A leucine on a surface strand lay at the centre of the site, flanked in sequence by phenylalanines, with acidic residues off to one side. The target was 3-hydroxybutyryl-CoA dehydratase from Bacteroidota, and the binder was a nanobody. All structures were predicted, and every effect described here rests on a computed assessment of the interface, not on a measurement.

Target sequence: MEFINLKTPLNTNDFEVGQKFLFGPISLSEQEIIEFAKINDPLPFHIDTNVAQKSVFKSLVASGSQLFTVFYKNQVIPIIGHTIIAGLEINNWKFLLPVFPNQPYIPSLTITYIKFNTIKKHAAVKWFYEFKSAKYELVQSLEITSLHKIS

Starting nanobody: QVQLVESGGGLAQAGGSLRLSCAASGRTFSDYNMAWFRQPPGKEREFVAAGFLVNGYTYYADSVKGRFTISRDNAKNTVYLQMNSLKPEDTAVYYCAAFRNFISLRGRGVDYWGQGTQVTVSS

The predicted pose of the binder on its target:
Amino acid sequence: MEFINLKTPLNTNDFEVGQKFLFGPISLSEQEIIEFAKINDPLPFHIDTNVAQKSVFKSLVASGSQLFTVFYKNQVIPIIGHTIIAGLEINNWKFLLPVFPNQPYIPSLTITYIKFNTIKKHAAVKWFYEFKSAKYELVQSLEITSLHKIS
Amino acid sequence: QVQLVESGGGLAQAGGSLRLSCAASGRTFSDYNMAWFRQPPGKEREFVAAGFLVNGYTYYADSVKGRFTISRDNAKNTVYLQMNSLKPEDTAVYYCAAFRNFISLRGRGVDYWGQGTQVTVSS
């Protein structure tokens, strides 16, 4: 496991409904898109640029889950991962616009619901993810509910 | 250690312009994303603008978008806020902030805060 040296982690007692977190942009290279898709989502328009150019997308496009996966791994887990007991739900994953290679996508994260259980020392927390283009158009959104320890 | 000192505040008329500066001391300025927050009279501190190191990406609160511009000069260790088309509701103490990874719109994730500079916009 790589050490995260750039972050101040948050603890579960720091969470408040309505908190919104802003992150720097994420960009995916063509190679990253192709390699991810070969393993996880081997549809031709995610792997073969010639096929992708002839598709409705007119370009190579990332697998739907890739942008979230990269964001979660690189930016979310370092801040809150130490509190996570379990994932509970993923809901309302919307793929509104394509994710193209070498374009910036801006993630934000909002806490929309918390239910504390002080007896069992945990909280169920709903996280709303948004990814916007450089023009501030919504590209993807999803909701993740996870269980967090209070320690 | 990073210390941030704002300057350029003062009195402006509605429709006017001001340019705020935030001078950073410390050898790690170029490693930080920068932001501006403000605290209007009798209200809580609110987000104004952020400038990220990656690709020079900027983000603005809706209330200032199109009127304010954040920029930085790494050679001078200075971040700026150009404020155009000022309104009386822009009256506030303006704070410079440095952060590494993320920022909440309430100021969580800020590593260093400046002392603030007063901006007053009269009608």
């Amino acid at each position: 496991m790589e050490f995260i040296n750039l972050k101040t982690p948050l603890n579960t007692n720091d969470f408040e409904v309505g908190q919104k977190f802003l992150f720097g942009p994420i960009s995916l290279s063509e190679q990253e898109i192709i390699e991810f898709a070969k393993i996880n989502d081997p549809l031709p328009f995610h792997i073969d640029t010639n096929v992708a150019q002839k598709s409705v997308f007119k370009s190579l496009v990332a697998s739907g889950s890739q942008l979230f996966t990269v964001f979660y791994k690189n930016q979310v887990i370092p801040i809150i991962g130490h509190t996570i007991i379990a994932g509970l739900e993923i809901n309302n994953w919307k793929f509104l616009l394509p994710v193209f290679p070498n374009q910036p996508y801006i993630p934000s994260l909002t806490i929309t619901y918390i239910k504390f259980n002080t007896i069992k020392k945990h909280a169920a927390v709903k996280w709303f993810y948004e990814f916007k283009s450089a023009k501030y158009e919504l590209v993807q959104s999803l909701e993740i509910t996870s269980l967090h320890k209070i320690s | 250690q990073v210390q941030l000192v704002e300057s350029g505040g003062g009195l402006a008329q509605a429709g006017g312009s001001l340019r705020l500066s935030c001078a950073a001391s410390g050898r790690t300025f170029s490693d930080y994303n920068m932001a501006w927050f403000r605290q209007p009279p009798g209200k809580e501190r609110e987000f104004v603008a952020a400038g990220f190191l990656v690709n020079g990406y900027t983000y603005y609160a809706d209330s200032v978008k199109g009127r304010f511009t954040i920029s930085r000069d790494n050679a001078k260790n200075t971040v700026y806020l150009q404020m155009n088309s000022l309104k009386p509701e822009d009256t506030a103490v303006y704070y410079c902030a440095a952060f590494r990874n993320f920022i909440s719109l309430r100021g969580r994730g800020v590593d260093y805060w400046g002392q603030g500079t007063q901006v007053t916009v009269s009608s």

Residues are numbered sequentially along each chain, not by an antibody scheme. In the starting model, the nanobody's CDR3 loop ran along the target strand, pairing backbone to backbone with K20 and the central leucine, L22. CDR2 covered the target from L22 to P25 and reached I106 and Y136. Each candidate was made from the best design so far, called the parent, and compared with it.

The first candidate was R100N/S104L, in CDR3. R100 had no steady partner, while S104 rested against target F21. Computed binding went down sharply, and the nanobody could not be placed with confidence. Leucine may have been too bulky so close to the strand, although its effect could not be separated from that of losing the arginine.

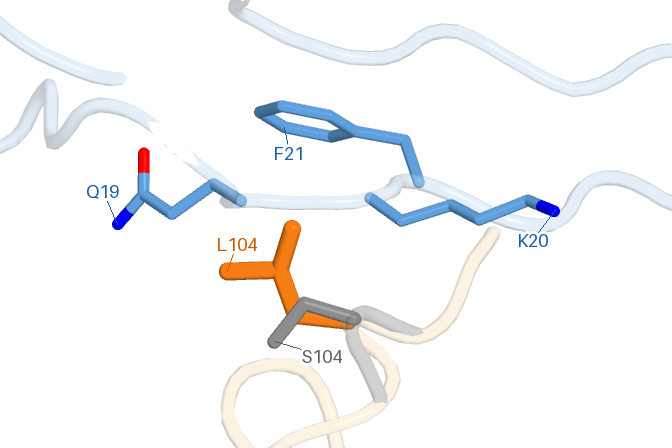
S104L beside target Q19, K20 and F21, with the old side chain gray, the new one orange and target residues blue. Only one of the repeated predictions is pictured each time, with dashes for its possible hydrogen bonds; the discussion ignores those that don't recur across predictions.

R106P replaced the CDR3 arginine that formed a salt bridge with target E16. Computed binding went down, and no reliable model of the complex emerged. Proline removes the charge, restricts the backbone and lacks an amide hydrogen, so a distorted loop was as plausible a cause as the missing salt bridge.

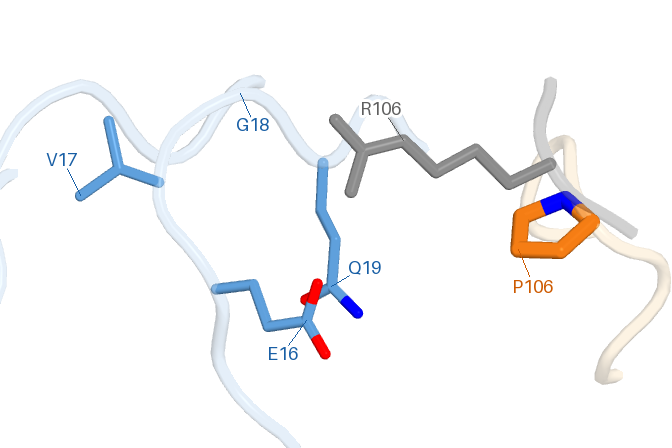
R106P near target E16, V17, G18 and Q19.

In CDR2, T58W changed a residue whose backbone hydrogen-bonded to target Y136. Computed binding stayed about the same, and the parent was retained. Tryptophan made the same bond. A contact made through the main chain can survive a large change of side chain, which probably explains the tolerance.

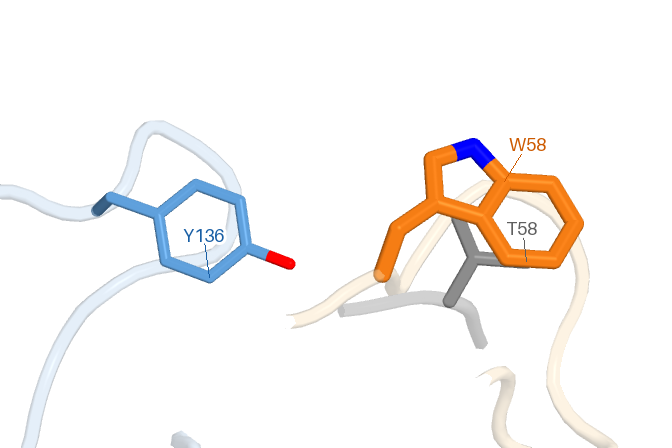
T58W next to target Y136.

I103R altered a CDR3 residue that both paired with the backbone of target L22 and packed against it. Computed binding went down steeply. The variant had no dependable pose, but a likely difficulty was fitting a long, charged side chain into largely nonpolar surroundings, where it would lose water without gaining a partner.

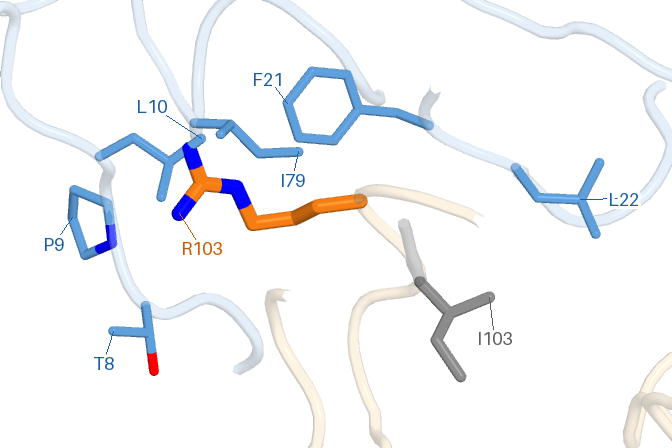
I103R laid onto the parent's pose, among target T8, L10, F21, L22 and I79.

F52L/I103Y put tyrosine at that same position beside target L22 and also changed F52, the CDR2 ring lying across target L22, F23 and G24. The pair sent computed binding far down and left the docking uncertain. Leucine may have covered the strand less well than a flat ring, tyrosine may have crowded the backbone pairing, or both.

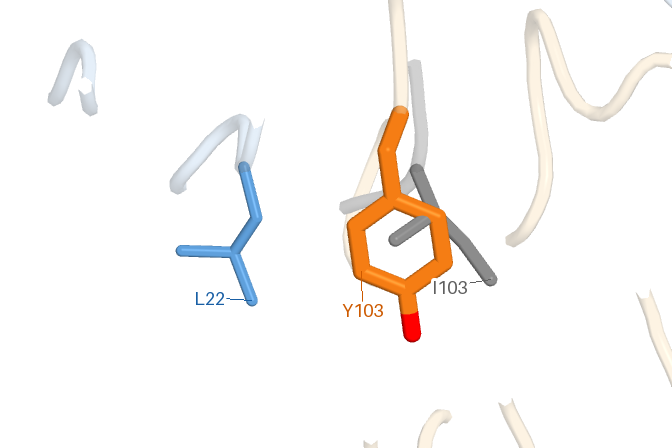
I103Y beside target L22.

R100D/S104A returned to the CDR3 arginine without a steady contact and the serine against target F21. Computed binding went down by a wide margin, with no trustworthy structure to inspect. Bulk could not be blamed, since alanine is smaller than serine. The missing hydroxyl may have mattered, or the charge reversal at position 100 may have disturbed the loop.

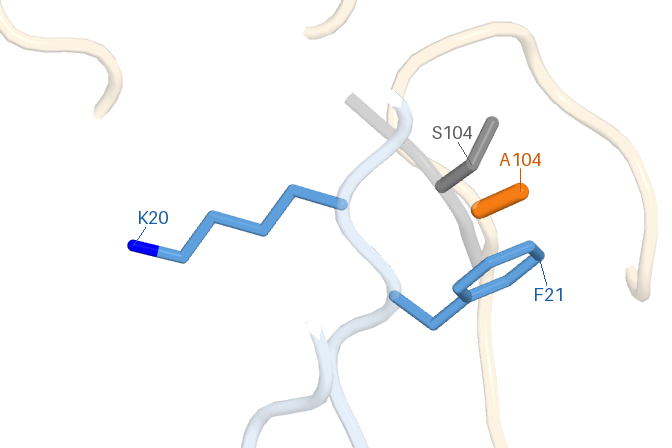
S104A with target K20 and F21.

F52T/Y57R exchanged two CDR2 aromatics: F52, over target L22 to G24, and Y57, against target P25, I106 and Y136. Computed binding went down heavily, and the prediction settled on no clear arrangement. Glycine and proline offer shallow surfaces that suit broad rings, and a short threonine and a flexible, charged arginine were probably a poor combined substitute.

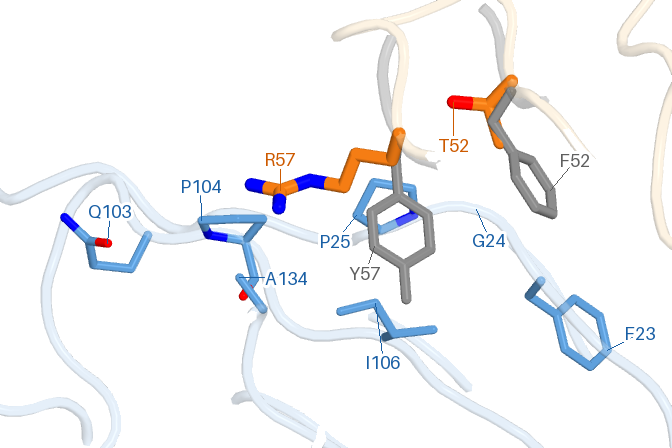
F52T/Y57R laid onto the parent's pose, near target F23, G24, P25 and I106.

The next candidate, S104D/L105Y, changed neighbours in CDR3. S104 touched target F21, while L105 paired with the backbone of target K20 and leaned on K20 and L22. Computed binding went down. The new contacts could not be assigned, though a carboxylate beside a phenylalanine ring could be costly, and the larger tyrosine may also have contributed.

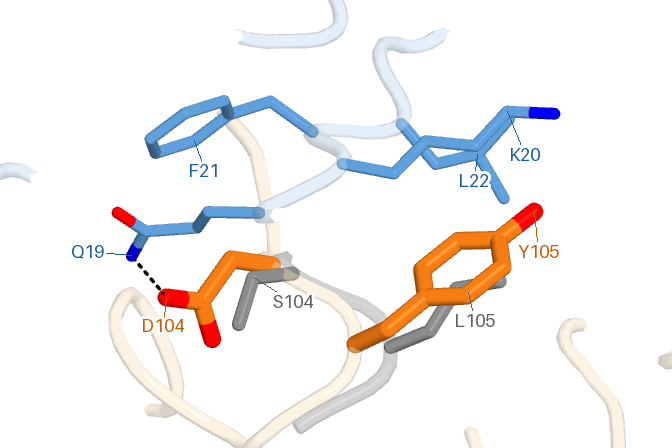
S104D/L105Y along target Q19, K20, F21 and L22.

F52D/I103E introduced acids at the CDR2 and CDR3 positions that shared target L22 as a packing partner. Here computed binding went down greatly, and no convincing complex was found. Burying carboxylates against a leucine carries a high desolvation cost, a reasonable explanation at either position.

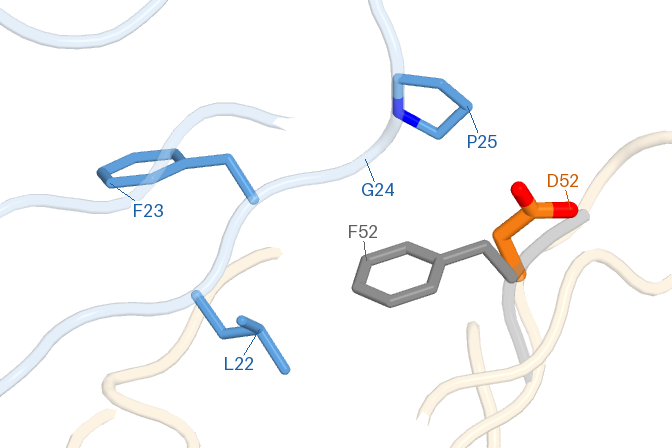
F52D laid onto the parent's pose, over target L22, F23, G24 and P25.

F52Q/R106T placed neutral polar residues where the nanobody had a ring over target L22 to G24 and a salt bridge to target E16. Computed binding again went far down, without a reliable pose. The candidate may have weakened its hold at both ends of the strand, but neither mutation could be blamed alone.

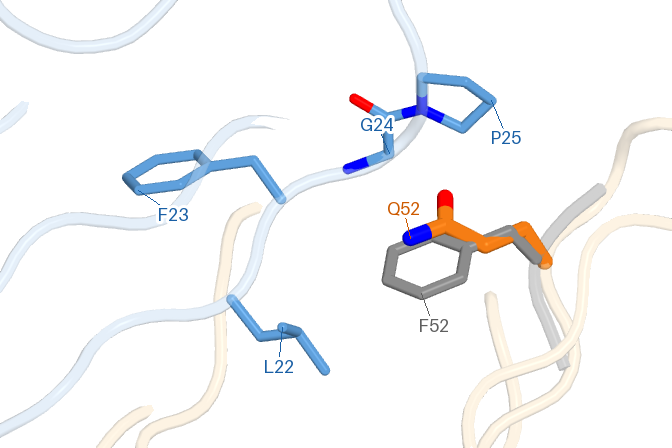
F52Q laid onto the parent's pose, with target L22 through P25.

In F102L/R106Y, both mutations fell in CDR3. F102 had nestled among target F21, F23 and I79, and R106 had paired with target E16. Computed binding went down markedly, and the nanobody's position became uncertain. Leucine may have underfilled the aromatic cluster, although the tyrosine's share of the loss was unknown.

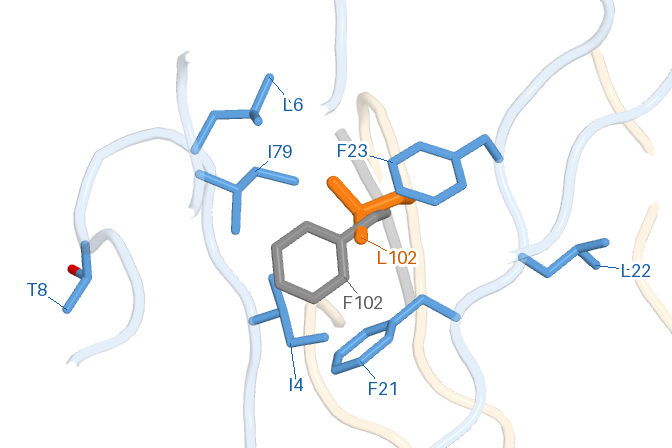
F102L among target I4, L6, F21, F23 and I79.

F52Y/R106W added a hydroxyl to the ring over target L22 to G24 and replaced the arginine facing target E16 with tryptophan. Computed binding was essentially unchanged, so the starting design remained the parent. The pose shifted: Y52 hydrogen-bonded to the backbone of target F23 and lay against F23, G24, P25 and I106, while W106 rested on target E16 and Q19. Nanobody T58 gained a hydrogen bond to target Y136, and Y57 lost touch with target P25. Keeping a ring at position 52 apparently preserved the packing, and the salt bridge was dispensable in this combination.

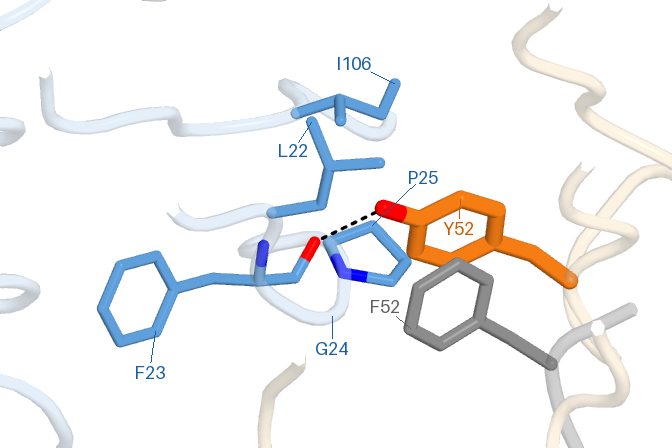
F52Y with target L22, F23, G24, P25 and I106.

L105F/R108K changed the CDR3 leucine on target K20 and L22, along with an arginine that held target D14 through a salt bridge, packing and a hydrogen bond to its backbone. Computed binding went up, and this candidate became the parent. F105 kept the backbone pairing and packing with target K20 but no longer lay against L22, and K108 only grazed target L10, D14 and Q19. In CDR2, F52 gained contact with target P25, and T58 a hydrogen bond to target Y136. The local contacts did not explain the gain, which may have come from a small resettling of the interface and could not be credited to either mutation alone.

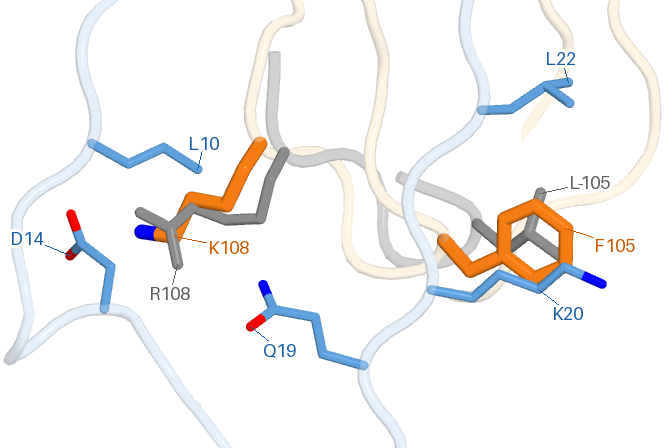
L105F/R108K near target L10, D14, Q19, K20 and L22.

F105T then replaced the new phenylalanine, which lay against target K20 and paired with its backbone. Computed binding went up, and T105 was carried forward with K108. Threonine preserved those contacts and added a side-chain hydrogen bond to the K20 backbone. Nanobody F47 and I103 regained packing against target L22, as did Y57 against target Y136, while the contacts just acquired by F52 and T58 disappeared. A small hydroxyl-bearing residue seemed to suit this strand better than a large ring, probably by satisfying an exposed backbone group.

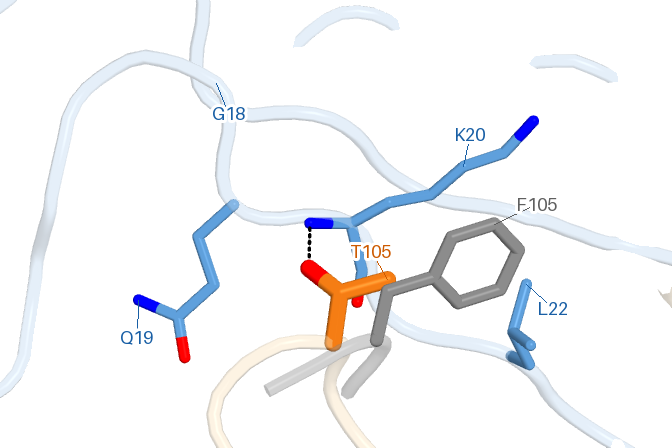
F105T beside target G18, Q19, K20 and L22.

Y57F removed the hydroxyl from the CDR2 tyrosine, which in this parent touched target P25, I106, A134 and Y136. Computed binding held about level, and the mutation was not kept. Phenylalanine maintained those contacts and also reached target P104, suggesting that the ring did the work and the hydroxyl added little.

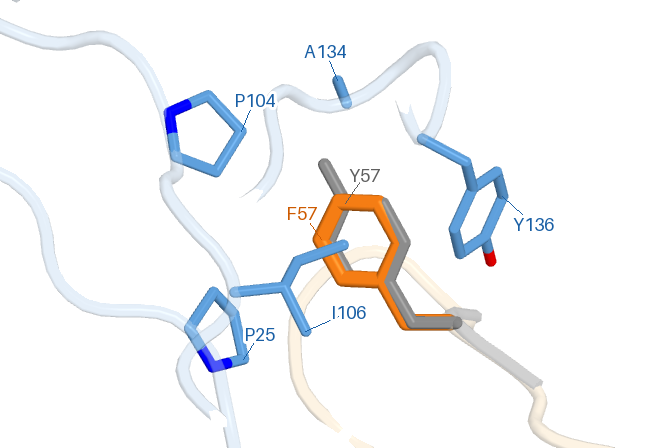
Y57F among target P25, P104, I106, A134 and Y136.

S104H changed only the CDR3 serine, which by now hydrogen-bonded to target Q19 and sat against Q19 and F21. Computed binding went down a long way, and no confident placement remained. Histidine can form hydrogen bonds too, but its ring probably could not do so in the space that serine occupied. This isolated mutation showed a sensitivity that the earlier pairs had only suggested.

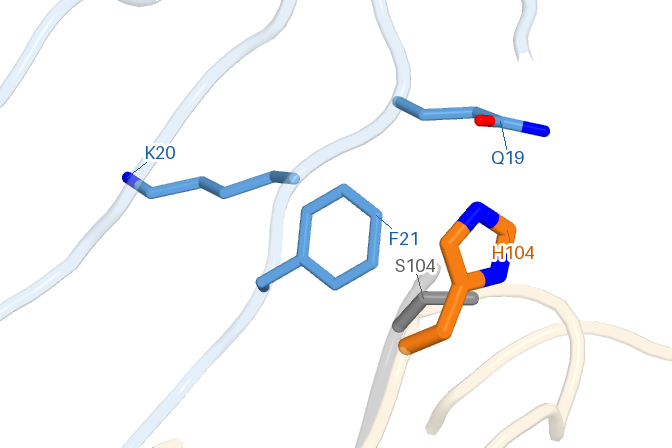
S104H beside target Q19, K20 and F21.

I103V trimmed one carbon from the CDR3 residue that paired with and packed against target L22. With this mutation computed binding went up, and V103 joined the parent. Valine made the same contacts, so they did not account for the improvement. It keeps the beta branching that favors an extended backbone, and it may simply have fitted with less crowding.

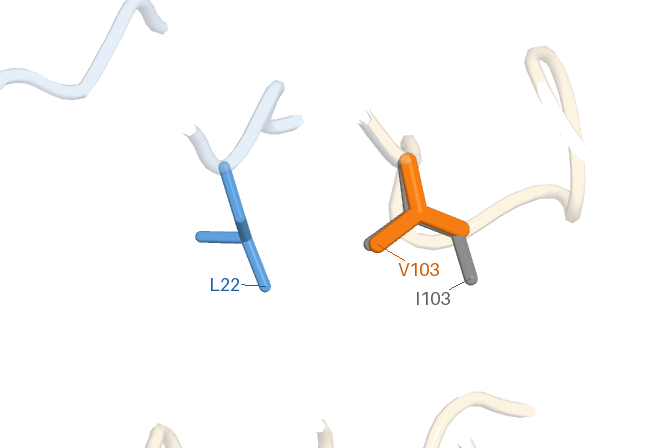
I103V against target L22.

T105I substituted another beta-branched residue for the threonine that lay against target K20 and bonded to its backbone through both main chain and side chain. Computed binding went down sharply, and threonine was retained. Isoleucine kept the backbone pairing and the packing, but the side-chain hydrogen bond was gone, and nanobody S104 no longer packed against target Q19. Branching alone was evidently not enough. Since leucine and phenylalanine had also supported a defined complex, the hydroxyl was probably a strong advantage more than a requirement, and isoleucine's shape may have disturbed its neighbour as well.

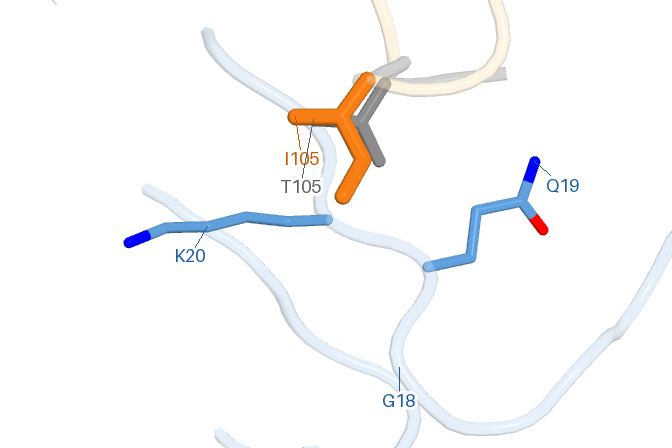
T105I with target G18, Q19 and K20.

The best design overall was I103V/L105T/R108K, whose computed binding was far above that of the starting nanobody and whose interface was predicted with confidence.

Final nanobody: QVQLVESGGGLAQAGGSLRLSCAASGRTFSDYNMAWFRQPPGKEREFVAAGFLVNGYTYYADSVKGRFTISRDNAKNTVYLQMNSLKPEDTAVYYCAAFRNFVSTRGKGVDYWGQGTQVTVSS

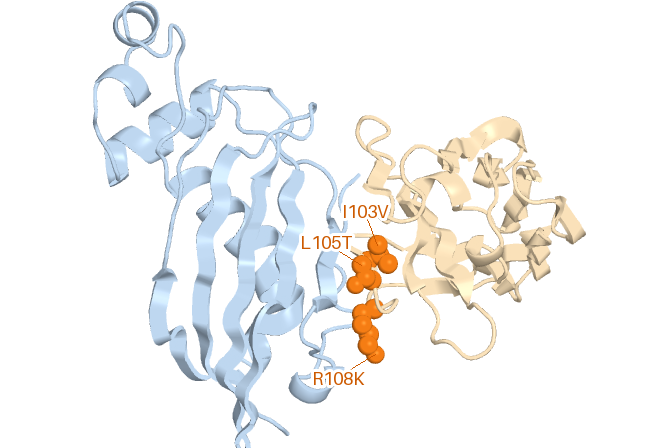
The whole final complex, with the target pale blue, the nanobody pale orange and the side chains that differ from the start as orange spheres.

For this target, the predictions favored a CDR3 that paired with the backbone of target K20 and L22 using compact side chains: valine at binder position 103, serine at 104 to bond with target Q19, and threonine at 105 to offer a hydroxyl to the strand. Aromatic packing surrounded this pairing. Binder F102 sat among target F21, F23 and I79, binder F47 and Y59 covered target L22, and rings at 52 and 57 spanned the surface from target L22 to Y136, with either phenylalanine or tyrosine tolerated.

At the acidic edge, binder R106 and K108 formed modelled salt bridges with target E16 and D14, although tryptophan at 106 was accepted alongside Y52. Position 58, which bonded through its backbone, also accepted tryptophan. The predictions argued against charged or bulky residues at 103 and 104, isoleucine in place of T105, and proline at 106. On the less direct evidence of paired mutations, they also disfavored giving up the rings at 52, 57 and 102.